Q: How can a nanobody grip a site where greasy leucines and prolines lie among charged side chains and exposed loop backbone? The target is an aminomethyltransferase family protein from Pseudomonadota, possibly just one domain.

Target sequence: MVARSQYRGTIKRRTVLAHTAQAHAGVEVFHSEDPNQPCGMVVNAAAAPEGGVDCLVQLKLGALDTGSVHVGSPHGPTLAFLPLPYPLPAQTP

Starting nanobody: EVQLVESGGGLVQPGGSLRLSCTTSTSTVRIAYAGWYRQAPGKQRELVASILGRSLTYYADSMKGRFTISRDNARNTVFLEMNNLTTEDTAVYYCNADIVISGFDVEEYWGQGTQVTVSS

Structure prediction before any mutation:
Amino acid sequence: MVARSQYRGTIKRRTVLAHTAQAHAGVEVFHSEDPNQPCGMVVNAAAAPEGGVDCLVQLKLGALDTGSVHVGSPHGPTLAFLPLPYPLPAQTP
Amino acid sequence: EVQLVESGGGLVQPGGSLRLSCTTSTSTVRIAYAGWYRQAPGKQRELVASILGRSLTYYADSMKGRFTISRDNARNTVFLEMNNLTTEDTAVYYCNADIVISGFDVEEYWGQGTQVTVSS
């Protein structure tokens, strides 16, 4: 018999830079593989020199490796993630 | 259980190159974040390079232009290519990863380390 263990795993969140067609601060973002609930939120947004919007988005770390992330609804504009000029928090053993 | 296994360390001459690999014990896991850290004797462990999601990379200032982190998602492998090595790069190099275990929840793992020695 397998005993039910304690909850494992942690929701880690990271703020990343992204480009998209339209976004505003406070708008939720949605992952293609879990469309019924948000995975994060736009923290700040500004018009991009090349058109569209550059934004800072706080979202679940586990949402970044597969699928797509959409602004406002699961069918909204996608986020194109951009490099950040600062390190992610250092991790220790 | 997931384990991270580093390989590719060894002895190299100054100016040389090495490629480190970090492989998960199973091929079905998703890596949300990976980083290479190093620890020289008597020093604290320090971040060398990291990759967030599929392609968002970061490098410590002293590694810029010499080291490259990358990942092969099909093989669940993270690499660190190290070029133009100096004796100051001598350290144990550790792989660190946040592995997706349920939905978007992650669990953090560390490898046991691989020795890199730069000596003539």
């Amino acid at each position: 018999m397998v005993a039910r263990s304690q909850y494992r795993g942690t929701i880690k969140r990271r703020t990343v830079l992204a480009h998209t067609a339209q976004a505003h601060a406070g708008v939720e973002v949605f992952h293609s593989e879990d469309p019924n609930q948000p995975c994060g939120m736009v923290v700040n947004a500004a018009a991009a020199p090349e058109g569209g919007v550059d934004c800072l988005v706080q979202l679940k770390l586990g949402a970044l490796d597969t699928g797509s992330v959409h602004v406002g609804s699961p069918h909204g504009p996608t986020l194109a993630f951009l490099p950040l000029p600062y390190p992610l928090p250092a991790q220790t053993p | 259980e997931v384990q991270l296994v580093e390989s590719g360390g060894g002895l190299v001459q100054p100016g040389g190159s090495l490629r480190l690999s970090c492989t998960t014990s199973t091929s079905t896991v998703r890596i949300a974040y990976a980083g290479w850290y190093r620890q020289a004797p008597g020093k604290q462990r320090e971040l060398v390079a990291s990759i967030l999601g599929r392609s968002l990379t970061y490098y410590a200032d002293s590694m810029k232009g010499r080291f490259t982190i990358s990942r092969d998602n099909a093989r669940n492998t993270v690499f660190l290519e190290m070029n133009n090595l100096t004796t100051e790069d001598t350290a144990v190099y550790y792989c660190n990863a946040d592995i997706v275990i349920s939905g978007f929840d992650v669990e953090e793992y560390w490898g046991q380390g691989t020795q890199v020695t730069v000596s003539s």

A: It has to cover nonpolar surface without stranding polar groups. All structures and outcomes here are computed, and no affinity is measured. Numbering runs sequentially along each chain, without an antibody scheme. Each variant substitutes binder residues in the template, the best design so far.

Q: What does Ile31→Lys in CDR1 do?

A: It comes out behind in the prediction. Either side chain only grazes target Asp65, so lysine gains no salt bridge. The binder shifts and its Tyr33 leaves target Leu61, suggesting an indirect cost.

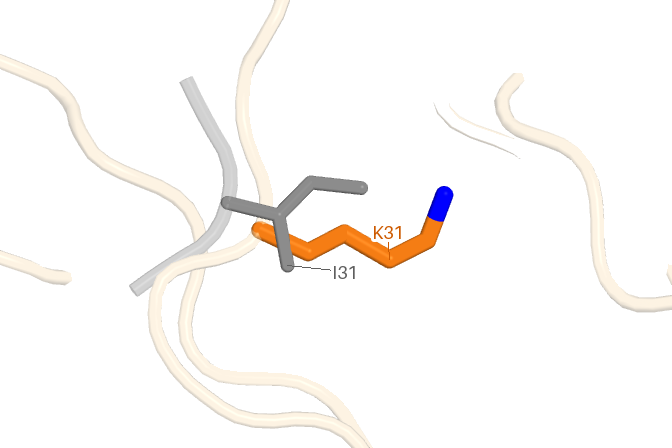
Ile31→Lys, with the old side chain gray and the new one orange; target residues, blue in close-ups, are too distant to appear here. These views use one predicted model apiece and draw its polar contacts as dashes; the text counts only contacts that most of the models share.

Q: And Tyr58→Phe in CDR2?

A: It is predicted to be tolerated, ranking about level, and the template keeps tyrosine. Both rings rest against target Pro87, so the hydroxyl seems dispensable.

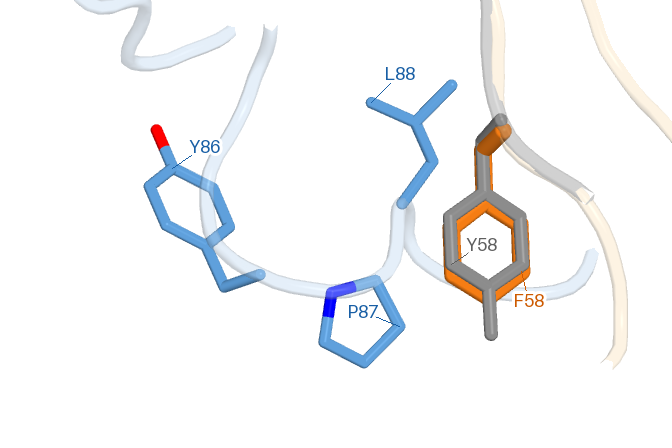
Tyr58→Phe beside target Tyr86, Pro87 and Leu88.

Q: What about Arg54→His, also in CDR2?

A: That variant is less likely to bind, by the model. Arginine lies along target Asp65 and Thr66 and hydrogen-bonds to the Gly67 backbone. Histidine manages just a bond to the Asp65 backbone, probably for lack of reach.

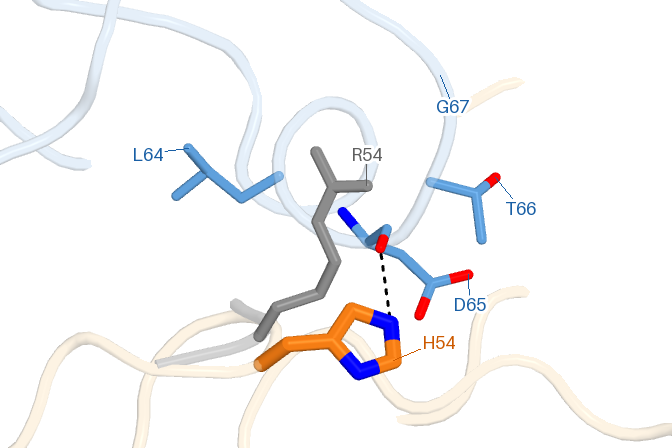
Arg54→His with target Asp65, Thr66 and Gly67.

Q: How does Phe104→Leu fare in CDR3?

A: The prediction is essentially unchanged, and phenylalanine stays. Leucine meets the same target residues, His31, Asp34, Lys60, Gly62 and Ala63, adding a backbone hydrogen bond with Gly62. Nonpolar bulk apparently suffices without an aromatic ring.

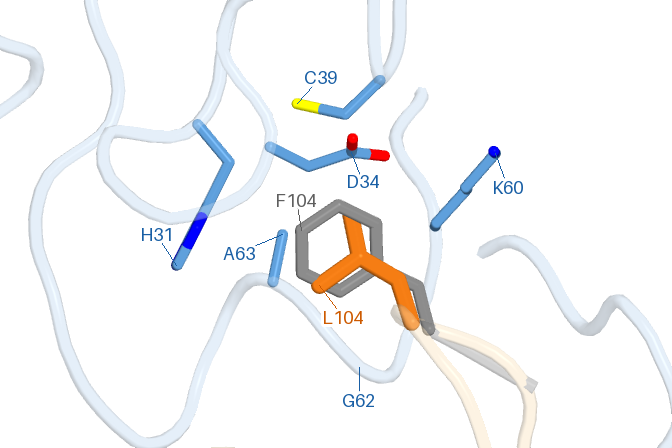
Phe104→Leu among target His31, Asp34, Lys60, Gly62 and Ala63.

Q: What follows from Leu52→Asn in CDR2?

A: It is predicted to be severely damaging. Leucine nestles against target Leu61, Leu64 and Leu88, whereas with asparagine the model cannot place the binder reliably. Burying a polar amide among those leucines is probably costly.

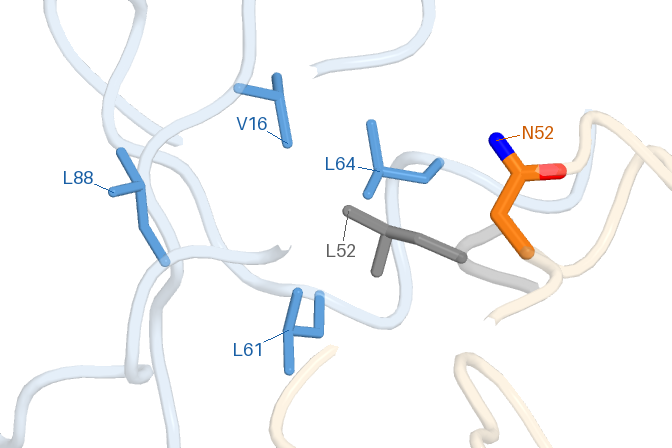
Leu52→Asn near target Leu61, Leu64 and Leu88.

Q: And Arg30→Tyr in CDR1?

A: This falls far behind in the prediction. Arginine forms a salt bridge with target Asp65 and hydrogen-bonds to Thr66 and the Gly62 backbone. The tyrosine variant has no dependable modelled arrangement, plausibly because a neutral ring cannot reproduce that network.

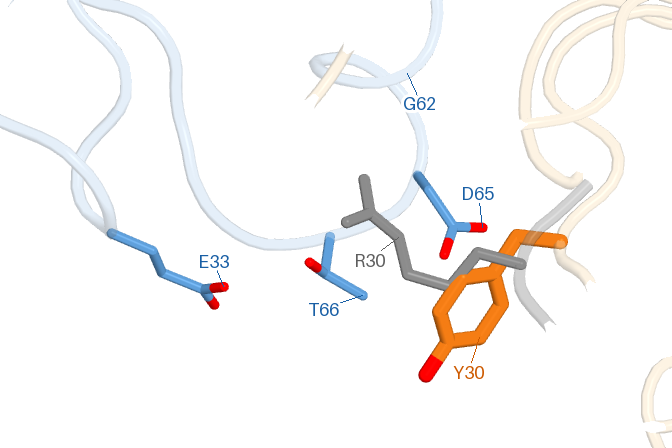
Arg30→Tyr near target Gly62, Asp65 and Thr66.

Q: What happens with Leu52→Met?

A: It comes out ahead in the prediction and becomes the template. Methionine keeps target Leu61 and Leu64 and trades Leu88 for Arg14, while binder Leu56 gains target Val16. Unlike asparagine, it preserves the greasy character, and its flexibility may improve the fit.

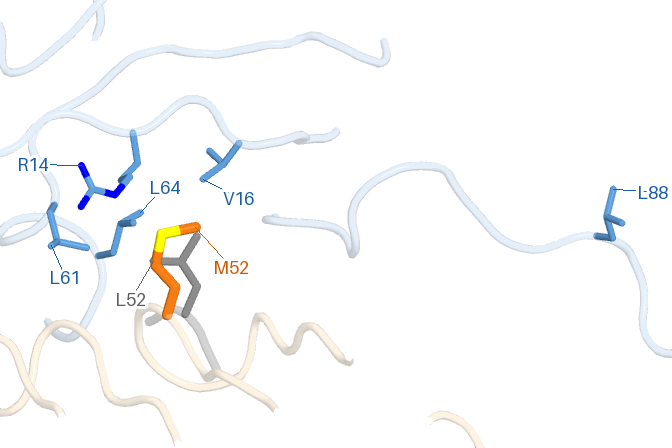
Leu52→Met with target Arg14, Val16, Leu61, Leu64 and Leu88.

Q: How about Asp98→Gly in CDR3?

A: The substitution is predicted to be damaging. Aspartate pairs with the charge of target Lys12 and touches Leu61; glycine holds neither. The binder moves and its Met52 also loses Leu61, so the aspartate may help set its orientation.

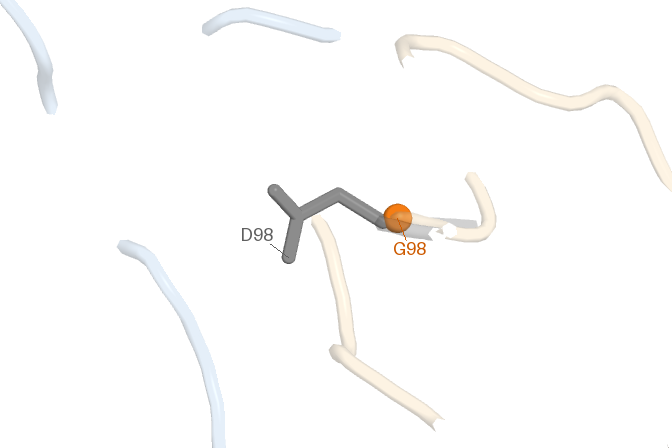
Asp98→Gly, with the old binder overlaid on the new pose and no target residue near enough to show.

Q: Does Leu56→Ile in CDR2 matter?

A: It is predicted to be tolerated, with no clear gain, so leucine remains. Isoleucine keeps target Val16 and Phe81 and exchanges Leu82 for Leu84. This nonpolar patch seems to accept either shape.

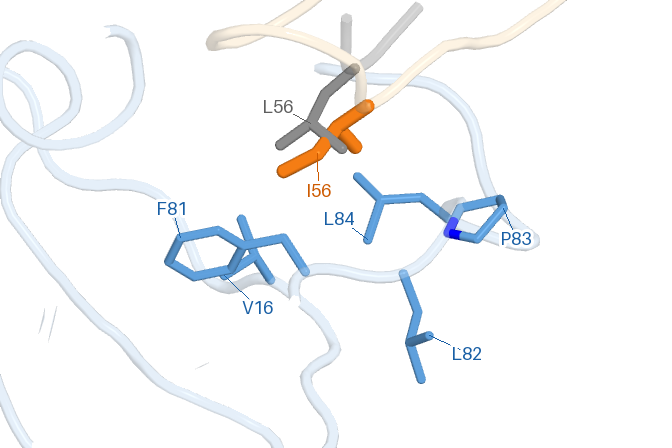
Leu56→Ile beside target Val16, Phe81, Leu82 and Leu84.

Q: And Ile99→Val in CDR3?

A: By the model, this variant is more likely to bind, and it takes over as template. Neither residue keeps contact with the target. Elsewhere, binder Arg75 reaches target Asp65, while binder Glu108 loses its salt bridge to target Lys12. These mixed changes do not explain the gain.

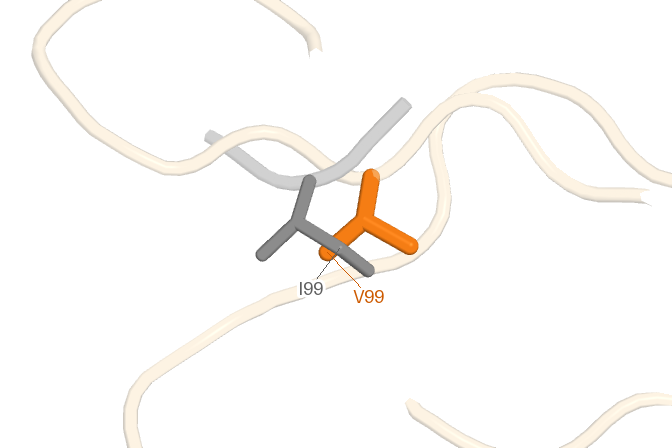
Ile99→Val, with no target residue close enough to show.

Q: What does Val106→Gln do in CDR3?

A: It comes out behind in the prediction. Valine touches target Lys12 and shares a backbone hydrogen bond with Thr10. Glutamine instead contacts target Leu61 and bonds to its backbone, as the binder shifts and loses contacts with target Gln91. The new bond apparently cannot repay the disturbance.

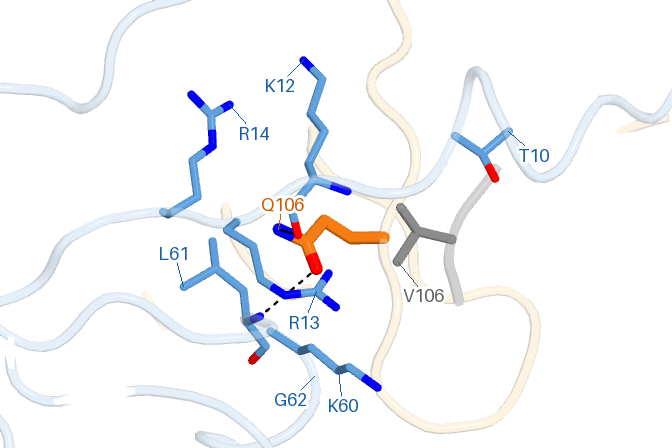
Val106→Gln with target Thr10, Lys12 and Leu61.

Q: What about Val100→Leu in the same loop?

A: The model makes it much less likely to bind. Valine only brushes target Gly62, while leucine presses against Asp65. Binder Arg30 loses its bond to the Gly62 backbone, and binder Tyr33 and Tyr37 let go of target Gln91. The larger side chain may crowd this region.

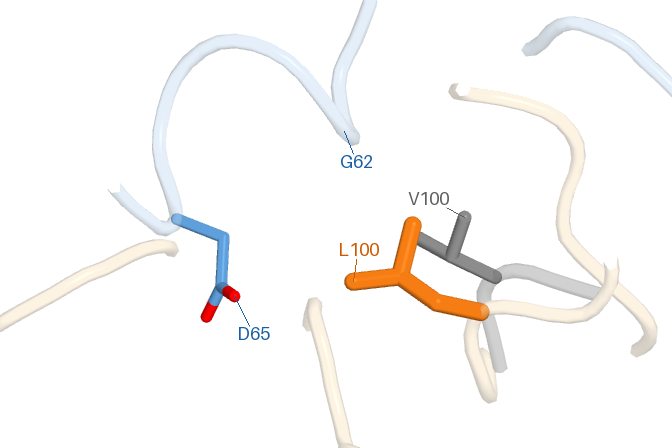
Val100→Leu near target Gly62 and Asp65.

Q: And Arg54→Gly?

A: It is predicted to be very damaging. The contacts with target Asp65, Thr66 and Gly67 vanish, and the binder repositions. Together with the histidine result, this suggests a need for a long hydrogen-bonding side chain.

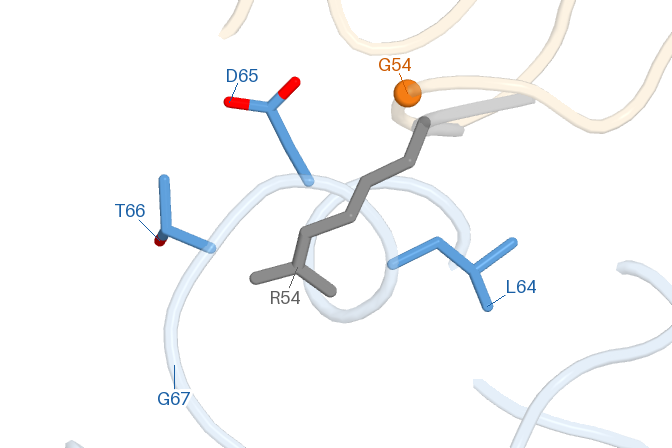
Arg54→Gly with target Asp65, Thr66 and Gly67.

Q: What if Arg30→Phe and Arg54→Asn come together?

A: The pair lands far behind in the prediction. Both arginines engage the target stretch from Gly62 to Gly67, and without them no trustworthy placement emerges. That fits the earlier substitutions at these positions, although the blame cannot be divided.

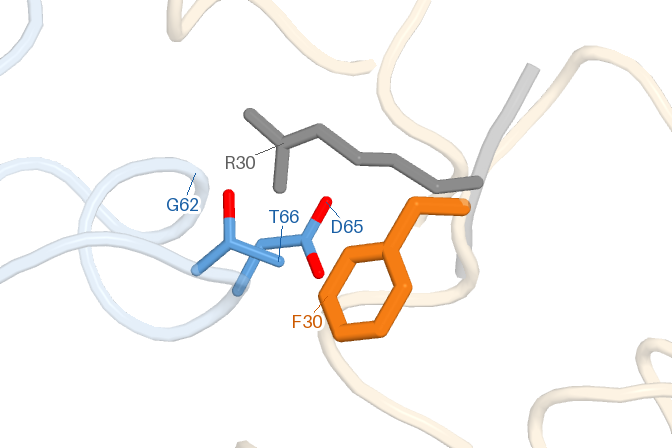
Arg30→Phe near target Gly62, Asp65 and Thr66.

Q: How does Tyr33→Arg in CDR1 fare with Ile101→Val in CDR3?

A: Together they are predicted to be advantageous, and both enter the template. Arg33 keeps target Leu61, gives up Leu88 and Gln91, and approaches the like charge of Arg14, normally a liability. Position 101 moves from target Arg8 and Gly9 to Tyr7. The binder resettles, its Leu47 reaching target Pro93 and its Leu56 reaching Phe81 and Leu82. That nonpolar contact may help, but neither substitution can be credited alone.

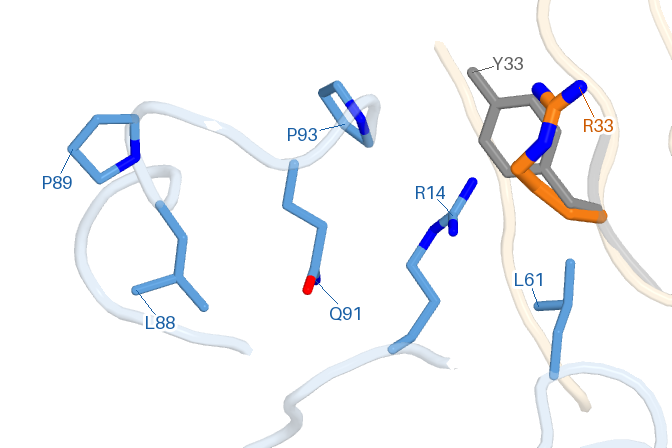
Tyr33→Arg with target Arg14, Leu61, Leu88 and Gln91.

Q: And Glu108→Asp in CDR3?

A: It comes out about even in the prediction, so glutamate stays. In this template, glutamate again forms a salt bridge with target Lys12, which the shorter aspartate scarcely reaches. That bridge seems expendable, perhaps because binder Asp98 also pairs with the lysine.

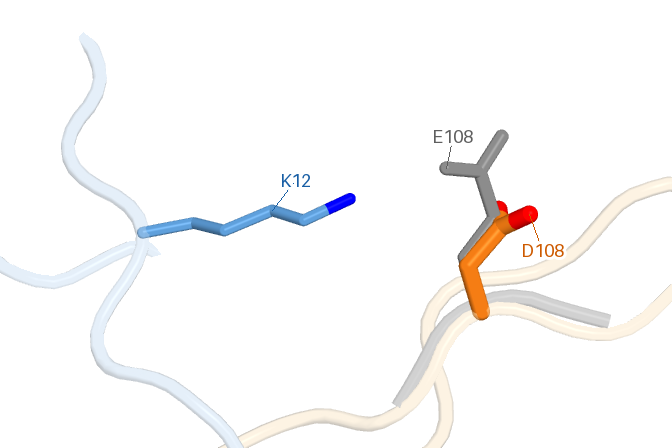
Glu108→Asp beside target Lys12.

Q: Which design is best overall?

A: The one carrying Tyr33→Arg, Leu52→Met, Ile99→Val and Ile101→Val. It is far ahead of the start in the prediction, with a confidently modelled interface.

Final nanobody: EVQLVESGGGLVQPGGSLRLSCTTSTSTVRIARAGWYRQAPGKQRELVASIMGRSLTYYADSMKGRFTISRDNARNTVFLEMNNLTTEDTAVYYCNADVVVSGFDVEEYWGQGTQVTVSS

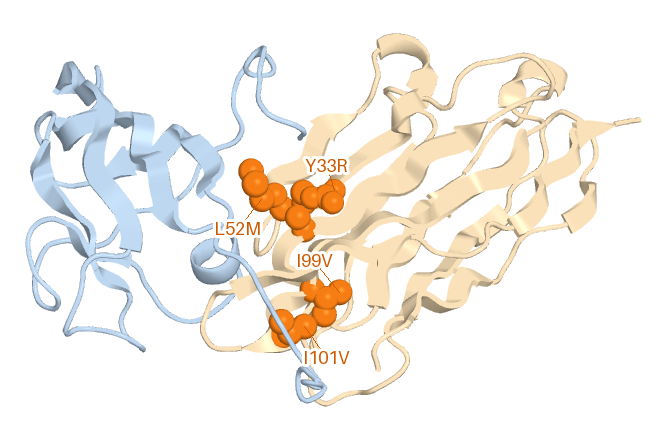
The final complex, with the target pale blue, the binder pale orange and side chains that differ from the start as orange spheres.

Q: So what does this target want from a binder?

A: The predictions favor arginines at binder positions 30 and 54, addressing target Asp65 and the nearby backbone. They favor a nonpolar side chain at 52 against target Leu61 and Leu64, with methionine the best tried. Near target Lys12, they favor binder Asp98 for its charge and Val106, whose backbone pairs with target Thr10.

There is more latitude in nearby nonpolar contacts: leucine or isoleucine at binder 56, tyrosine or phenylalanine at 58, and phenylalanine or leucine at 104. Valine at 99 is favored for unclear reasons, and Arg33 and Val101 are supported only as a pair.

The predictions argue against replacing the arginines at 30 or 54, putting a polar amide at 52 or 106, and removing the acid at 98. They also disfavor lysine at 31 and extra bulk at 100, positions that hardly touch the target yet appear able to disturb contacts elsewhere.